Substitutions in a nanobody against YmgB/AriR

A lysine, with a charged tip on a long hydrocarbon stem, sits on one helix of the biofilm development protein YmgB/AriR from an unclassified Enterobacter. It borders a stretch of isoleucine and leucine side chains, and together with neighbouring helical and loop residues they form the site for a 116-residue nanobody. Every complex described here is a computer model, and every binding outcome is a prediction drawn from such models, not a measurement.

Target sequence: MENNAALPSHSYQNHLYALEAEKQIISDITRELRKIKSFVTNKDIILALIHCIEQEKDALRNDIYRRALEQVVQRTPDDI

Starting nanobody: QVQLQESGGGLVQAGGSLRLSCVASGRISSNSLMVWFRQAPGKERKFVAAIFKKTAFYAESVKGRFTISRDNAKNTVHLQMNSLKPEDTAVYYCHSLDMDTDKHYWGKGTQVTVSS

Modelled complex:
């Protein structure tokens, strides 16, 4: 996966805008993390999303990462 | 062991401002996610704002009106709330997640009431 927290291409980004992009990003990040971790937590996903937010310069894509991060943080106190 | 204490809540007219503070009694790691949640009567707890190191993010309903900030030296997090609306009425809770240990800490909450 590339620097954008495993979101590798322009074509992939356009596809995410055509679907519920924040849910797709969370699913993609979770899948990539499972390649290197036996158990992926909401904390792991939060850290990955923060990294994406810090590196993404396009305002529209950055906003999608922030919305995804909000969803994960919302559920984190109740989940593992 | 960390205890969180919120302050700065109260009654304010719509359009007004409040500044909430959350002070930790113990050391909070620089790798902690600090979060404000709020809960209106009969409603589920909702995310408001969070900060990790220098990165802040907000619920869409408060973006542009609320600002979260953090002073690690004082173990304090603030929520500046401007242009308050009756819909912002809730108990506001400070929450800490230590990213290294997975420990969660909650404050007891502070009431914010915005009258029309």
């Amino acid at each position: 996966m590339e620097n954008n927290a495993a979101l590798p291409s322009h074509s992939y980004q356009n596809h995410l805008y055509a679907l519920e992009a924040e849910k797709q990003i969370i699913s993609d990040i979770t899948r990539e993390l499972r390649k290197i971790k036996s158990f992926v937590t909401n904390k792991d996903i939060i850290l990955a999303l923060i990294h994406c937010i810090e590196q993404e310069k396009d305002a529209l894509r950055n906003d999608i990462y922030r919305r995804a991060l909000e969803q994960v943080v919302q559920r984190t106190p109740d989940d593992i | 062991q960390v205890q969180l204490q919120e302050s700065g809540g109260g009654l304010v007219q719509a359009g007004g401002s409040l500044r909430l503070s959350c002070v930790a009694s113990g050391r909070i790691s620089s790798n902690s996610l600090m979060v404000w949640f709020r809960q209106a009567p009969g409603k589920e707890r909702k995310f408001v704002a969070a900060i990790f190191k220098k990165t802040a993010f907000y619920a869409e309903s408060v973006k542009g009106r609320f600002t979260i900030s953090r002073d690690n030296a004082k173990n304090t997090v603030h929520l500046q709330m401007n242009s308050l609306k009756p819909e912002d009425t809730a108990v506001y809770y400070c929450h800490s997640l230590d990213m290294d240990t997975d420990k969660h800490y909650w404050g007891k909450g502070t009431q914010v009431t915005v009258s029309s």

Residues are numbered sequentially along each chain, without an antibody numbering scheme. The binder starts with CDR3 against the target's Lys43, CDR2 along Leu47, Ile50, Glu54 and Arg66, and framework residues over the stretch from Glu70 to Asp78. Each step makes substitutions in the template, the best design so far, and is compared with it.

Step 1. What does F52D/T55I, in CDR2, do to binding? Prediction: The modelled affinity decreases, and the starting design remains the template. Binder Phe52 packs against the target's Leu47 and Ile50, whereas Asp52 gives up that packing and brings a negative charge near the target's Glu54. Binder Ile55 trades the threonine's hydrogen bond to Glu54 for packing on Ile50, Ile53 and Glu54. Lost hydrophobic contact and charge repulsion at position 52 are plausible causes, though the two substitutions are not separated.

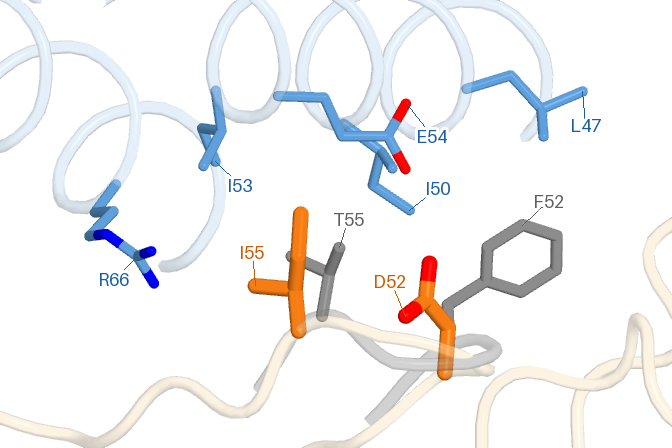
F52D/T55I near target Leu47, Ile50, Ile53, Glu54 and Arg66, with old side chains in gray, new ones in orange and target residues in blue. Only one of the repeated predictions is pictured each time, with dashes for its possible hydrogen bonds; the text follows the consensus of the predictions, so the two can differ.

Step 2. How does the binder respond to M99D in CDR3? Prediction: Its predicted affinity decreases, so the substitution is dropped. Binder Met99 makes a backbone hydrogen bond to the target's Lys43 and packs on Lys43, Ile46 and Leu47. Asp99 keeps the hydrogen bond and adds a salt bridge to the lysine, but loses the packing. Although some contacts form elsewhere, the charge pair apparently cannot make up for uncovering this nonpolar patch.

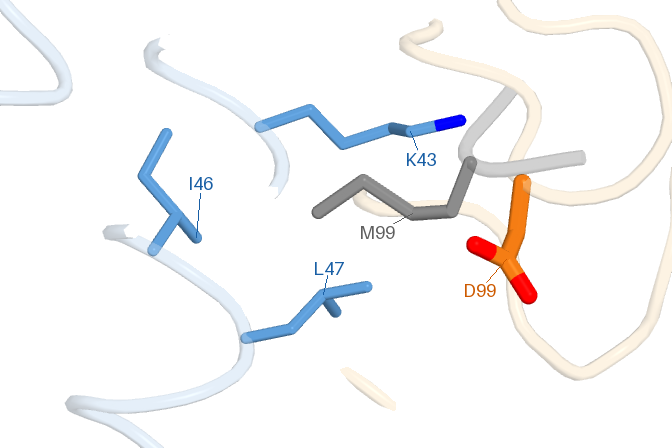
M99D beside target Lys43, Ile46 and Leu47.

Step 3. What follows from L97I/D102N, both in CDR3? Prediction: Computed affinity stays about the same, and the template is kept. Binder Leu97 only grazes the target's Thr76, while Ile97 packs against it. Binder Asp102 has both packing and a salt bridge with the target's Lys43, whereas neutral Asn102 just brushes Lys43 and Ile80. These changes may each be small, or they may offset one another.

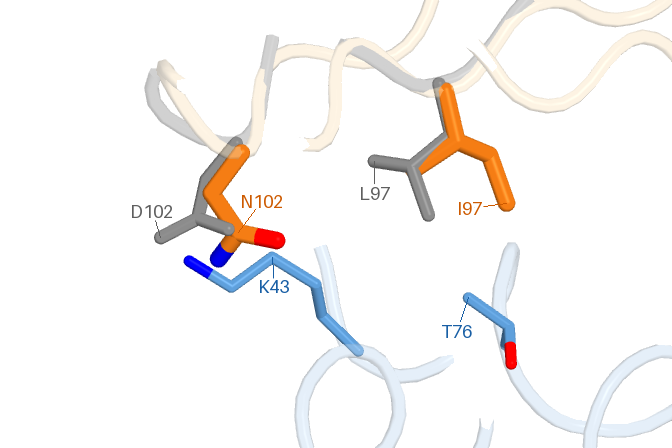
L97I/D102N with target Lys43 and Thr76.

Step 4. What is the effect of F52Y in CDR2? Prediction: There is little change in predicted affinity, and Phe52 stays. The binder's tyrosine rests on the target's Leu47 and Ile50 just as the phenylalanine does. The shared aromatic ring seems to do the work, with no evident benefit from the hydroxyl.

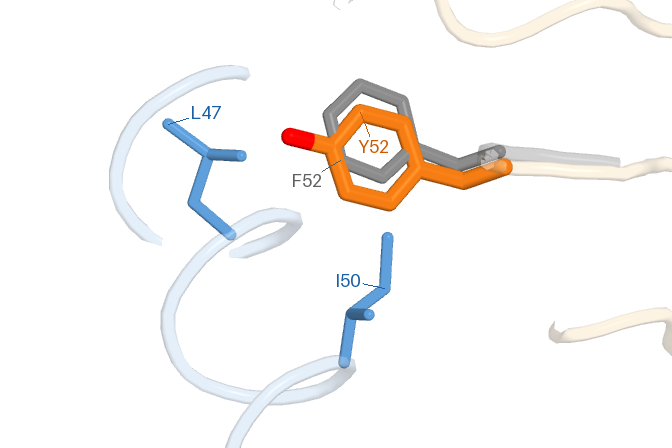
F52Y against target Leu47 and Ile50.

Step 5. How does L33V/H95N, spanning CDR1 and CDR3, fare? Prediction: Predicted affinity decreases sharply, and the pair is discarded. In the template, binder Leu33 packs on the target's Ile46 and Val73, and binder His95 on Pro77. The variant cannot be placed reliably on the target, so its contacts are unknown. Both new side chains are smaller and might leave gaps, but neither can be singled out.

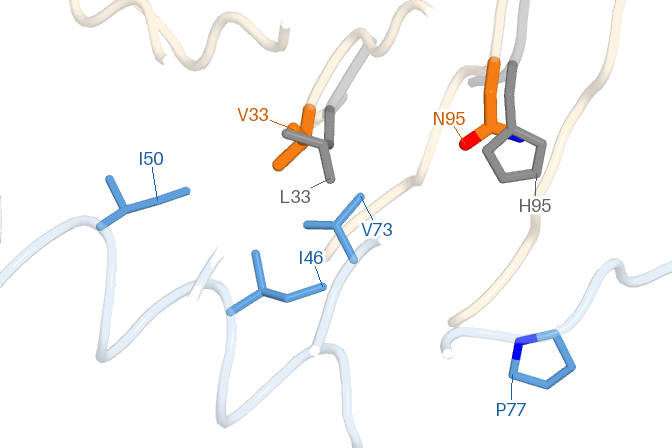
L33V/H95N with target Ile46, Ile50, Val73 and Pro77.

Step 6. What happens with L33W in CDR1? Prediction: A large decrease in modelled affinity leaves the template as it is. Again the model settles on no trustworthy binding arrangement. Binder Leu33 lies against the target's Ile46 and Val73, and a reasonable inference is that this space cannot take a bulky indole ring.

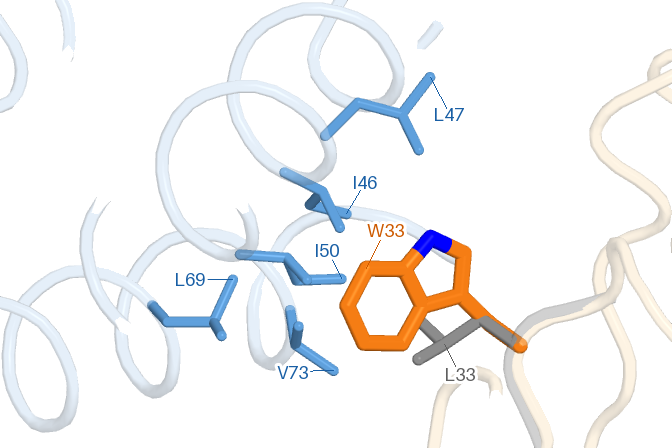
L33W laid onto the earlier design's pose, among target Ile46, Leu47, Ile50, Leu69 and Val73.

Step 7. What does D102N do on its own in CDR3? Prediction: Affinity is predicted to hold roughly level, and Asp102 is retained. Binder Asn102 still packs on the target's Lys43 but cannot form the aspartate's salt bridge. That charge pair therefore appears to add little, as is common where water competes for the charges.

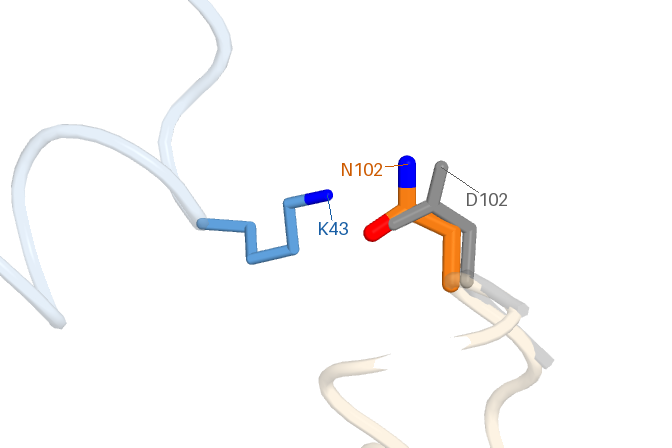
D102N next to target Lys43.

Step 8. What comes of L33I/F52W, in CDR1 and CDR2? Prediction: The computed affinity decreases, and neither substitution is carried forward. Binder Trp52 preserves the packing on the target's Leu47 and Ile50. Binder Ile33, however, only skims Ile46 and Ile50, where leucine packs on Ile46 and Val73. Among other shifts, binder Phe57 leaves the target's Val73 and meets Ile53. Isoleucine branches closer to the backbone and may fit less well, although the larger tryptophan could also contribute.

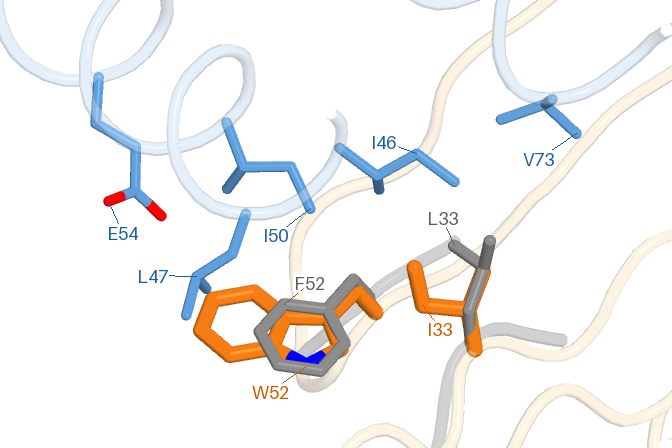
L33I/F52W with target Ile46, Leu47, Ile50, Glu54 and Val73.

Step 9. Where does T55L/M99L, in CDR2 and CDR3, take the design? Prediction: Predicted affinity increases, and this variant becomes the template. Binder Leu55 packs on the target's Glu54 in place of the threonine's hydrogen bond. Binder Leu99 holds on to Lys43 and Ile46, though here it lacks the methionine's backbone hydrogen bond and Leu47 contact. The surroundings adjust too: binder Phe37 gains the target's Val73, binder Phe57 moves from Val73 to Ile53 and Arg66, and binder Leu33 loses Ile46. A better overall nonpolar fit may be responsible, but the credit belongs to the pair.

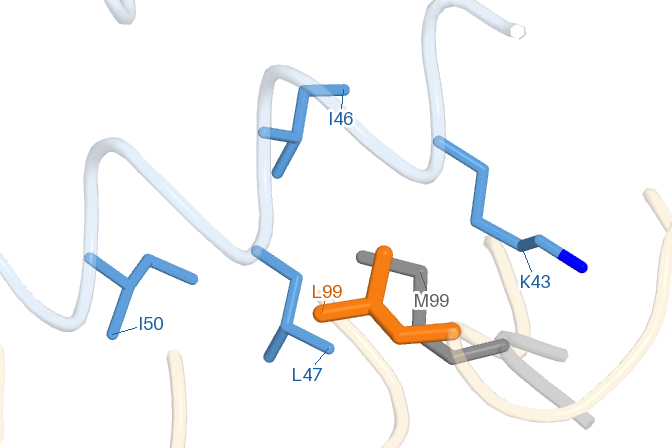
M99L with target Lys43, Ile46, Leu47 and Ile50.

Step 10. How does L97H in CDR3 affect binding? Prediction: The substitution increases predicted affinity and joins T55L/M99L in the template. Binder Leu97 makes only glancing contact with the target's Ile46 and Thr76, whereas His97 packs on Lys43. Binder His104 now packs on the target's Ile80, and binder Trp106 hydrogen-bonds to that residue's backbone, while contacts with Thr76 and Pro77 are given up. The flat, polar ring may suit the lysine's stem, and the rearrangement may also help.

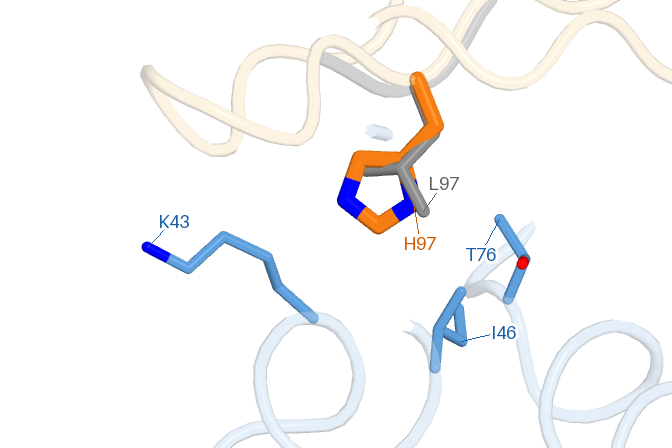
L97H near target Lys43, Ile46 and Thr76.

Step 11. What results from M34L/D98N, in CDR1 and CDR3? Prediction: Modelled affinity is essentially unchanged, and the template stands. Neither binder position has a lasting contact with the target before or after. Binder His104 and Trp106 lose their hold on the target's Ile80 without evident cost, which suggests that those contacts are not essential.

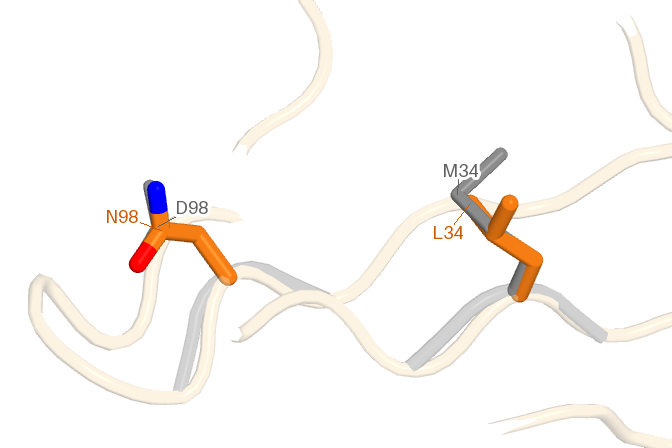
M34L/D98N, with no target residue close enough to be drawn.

Step 12. What does Y58W/D102S, in CDR2 and CDR3, bring? Prediction: Predicted affinity decreases steeply, so both are set aside. Binder Tyr58 lightly touches the target's Glu70, and Trp58 is similarly marginal against Arg66 and Glu70. Binder Ser102 replaces the aspartate's packing on the target's Lys43 with a hydrogen bond. The contacts with the target's Ile80 vanish, but they also do so harmlessly in step 11. These modest changes do not explain so large a drop.

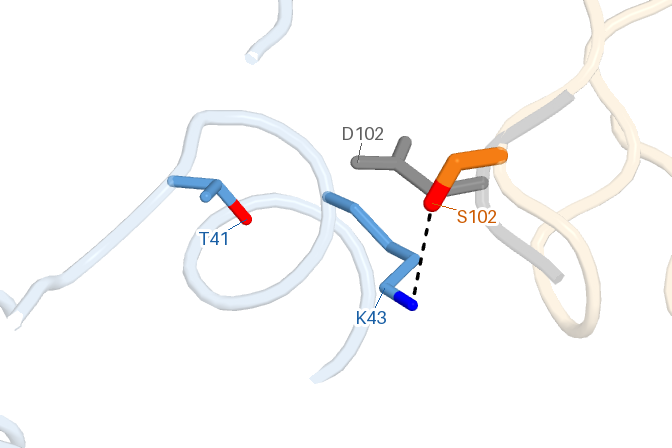
D102S beside target Thr41 and Lys43.

Step 13. How does the design respond to S30D/D100E, in CDR1 and CDR3? Prediction: No appreciable change in affinity is computed, and the pair is not adopted. Binder position 30 makes no consistent target contact as serine or aspartate. Position 100 merely grazes the target's Lys43 with either acidic side chain, so both seem peripheral.

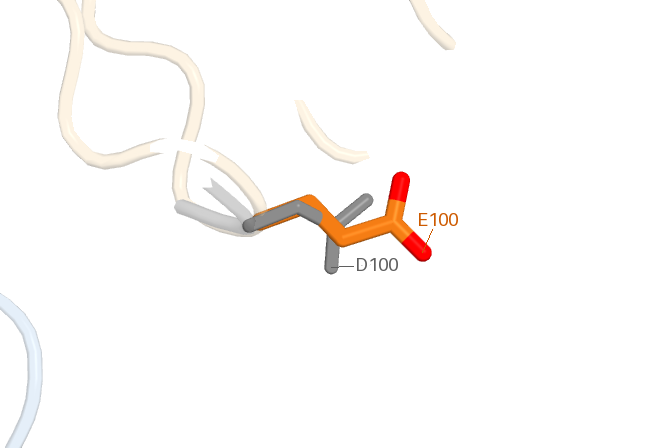
D100E, with no target residue near enough to appear.

Step 14. What about D100E alone in CDR3? Prediction: Expected affinity is again about the same, leaving Asp100 in the template. Despite its extra methylene, the binder's glutamate still only brushes the target's Lys43. Together with step 13, this suggests that S30D has little effect either.

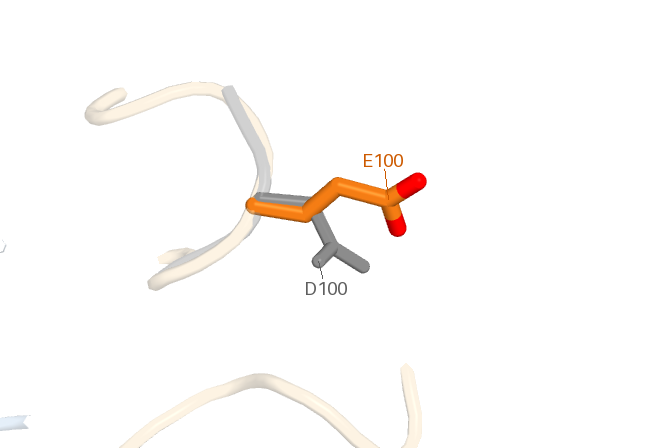
D100E shown without target residues, none being close enough.

Step 15. What is the outcome of K53Q/K54R in CDR2? Prediction: The predicted affinity hardly moves, and the template keeps both lysines. Neither binder position engages the target steadily in either form, which probably explains the tolerance. Binder Trp106 loses its hydrogen bond to the backbone of the target's Ile80, again with no clear penalty.

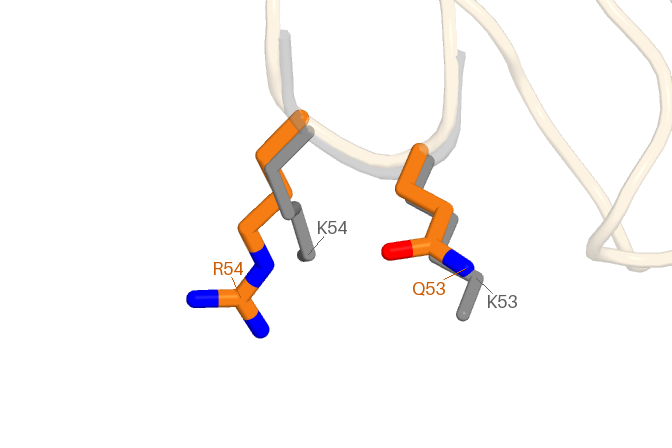
K53Q/K54R, with no target residue within drawing range.

Step 16. What does F57M/D102S, in CDR2 and CDR3, do to binding? Prediction: A decrease in predicted affinity rules the pair out. Binder Phe57 spans the target's Ile53, Arg66 and Leu69, while the slimmer Met57 keeps Arg66 and Leu69 but misses Ile53. Binder Ser102 again swaps packing on the target's Lys43 for a hydrogen bond, and the Ile80 contacts lapse. Losing the ring may matter, but D102S is shared with step 12 and never tested alone, so the cause remains open.

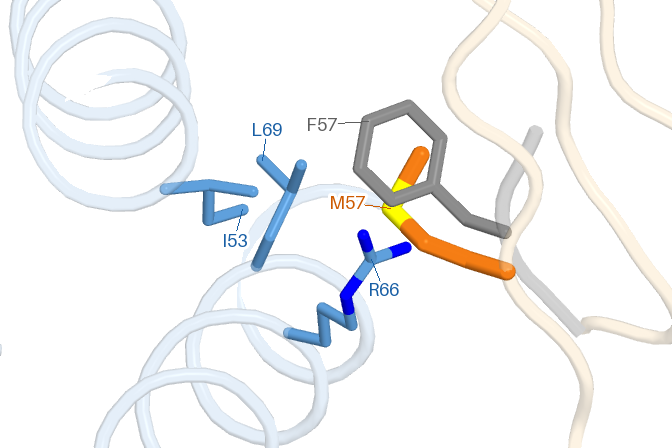
F57M with target Ile53, Arg66 and Leu69.

The best design overall is the template from step 10, carrying T55L/L97H/M99L. Its modelled interface is confident, and its predicted affinity is far higher than that of the start.

Final nanobody: QVQLQESGGGLVQAGGSLRLSCVASGRISSNSLMVWFRQAPGKERKFVAAIFKKLAFYAESVKGRFTISRDNAKNTVHLQMNSLKPEDTAVYYCHSHDLDTDKHYWGKGTQVTVSS

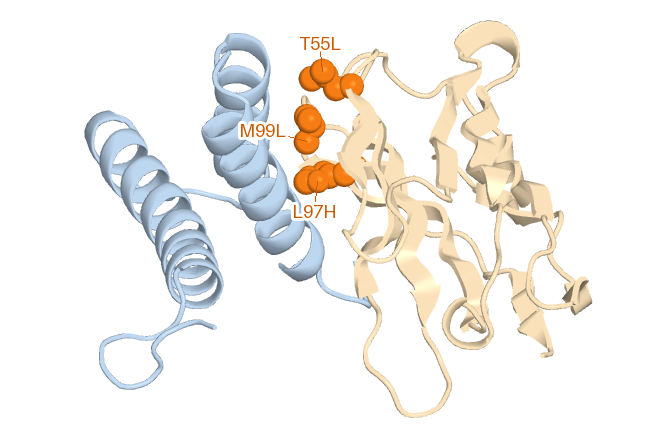
The whole final complex, with the target in pale blue, the binder in pale orange and the side chains that differ from the start as orange spheres.

The predictions favor a binder that covers this target's helices with close packing. Around the target's Lys43, they favor histidine at binder position 97 and a nonpolar side chain at 99, where leucine also reaches Ile46 and Leu47 in the final model. Salt bridges to that lysine show no clear benefit. In CDR2, they favor phenylalanine or tyrosine at 52 over the target's Ile50, Leu55 against Glu54 (as introduced with Leu99), and Phe57 across Ile53, Arg66 and Leu69.

Substitutions are not tried at several other binder positions that support the modelled interface. Val35, Phe37 and Phe47 pack on the target's Val73, Ala56 makes a backbone hydrogen bond to Arg66, and Arg45 and Lys63 form salt bridges with Asp78 and Asp63, respectively.

The predictions argue against aspartate at binder position 99 and against replacing Leu33, especially with tryptophan. Asp52, Asn95, Trp58 and Ser102 deserve caution, though each appears only alongside another substitution. The changes tried at peripheral binder positions 30, 34, 53, 54, 98 and 100 offer no predicted gain.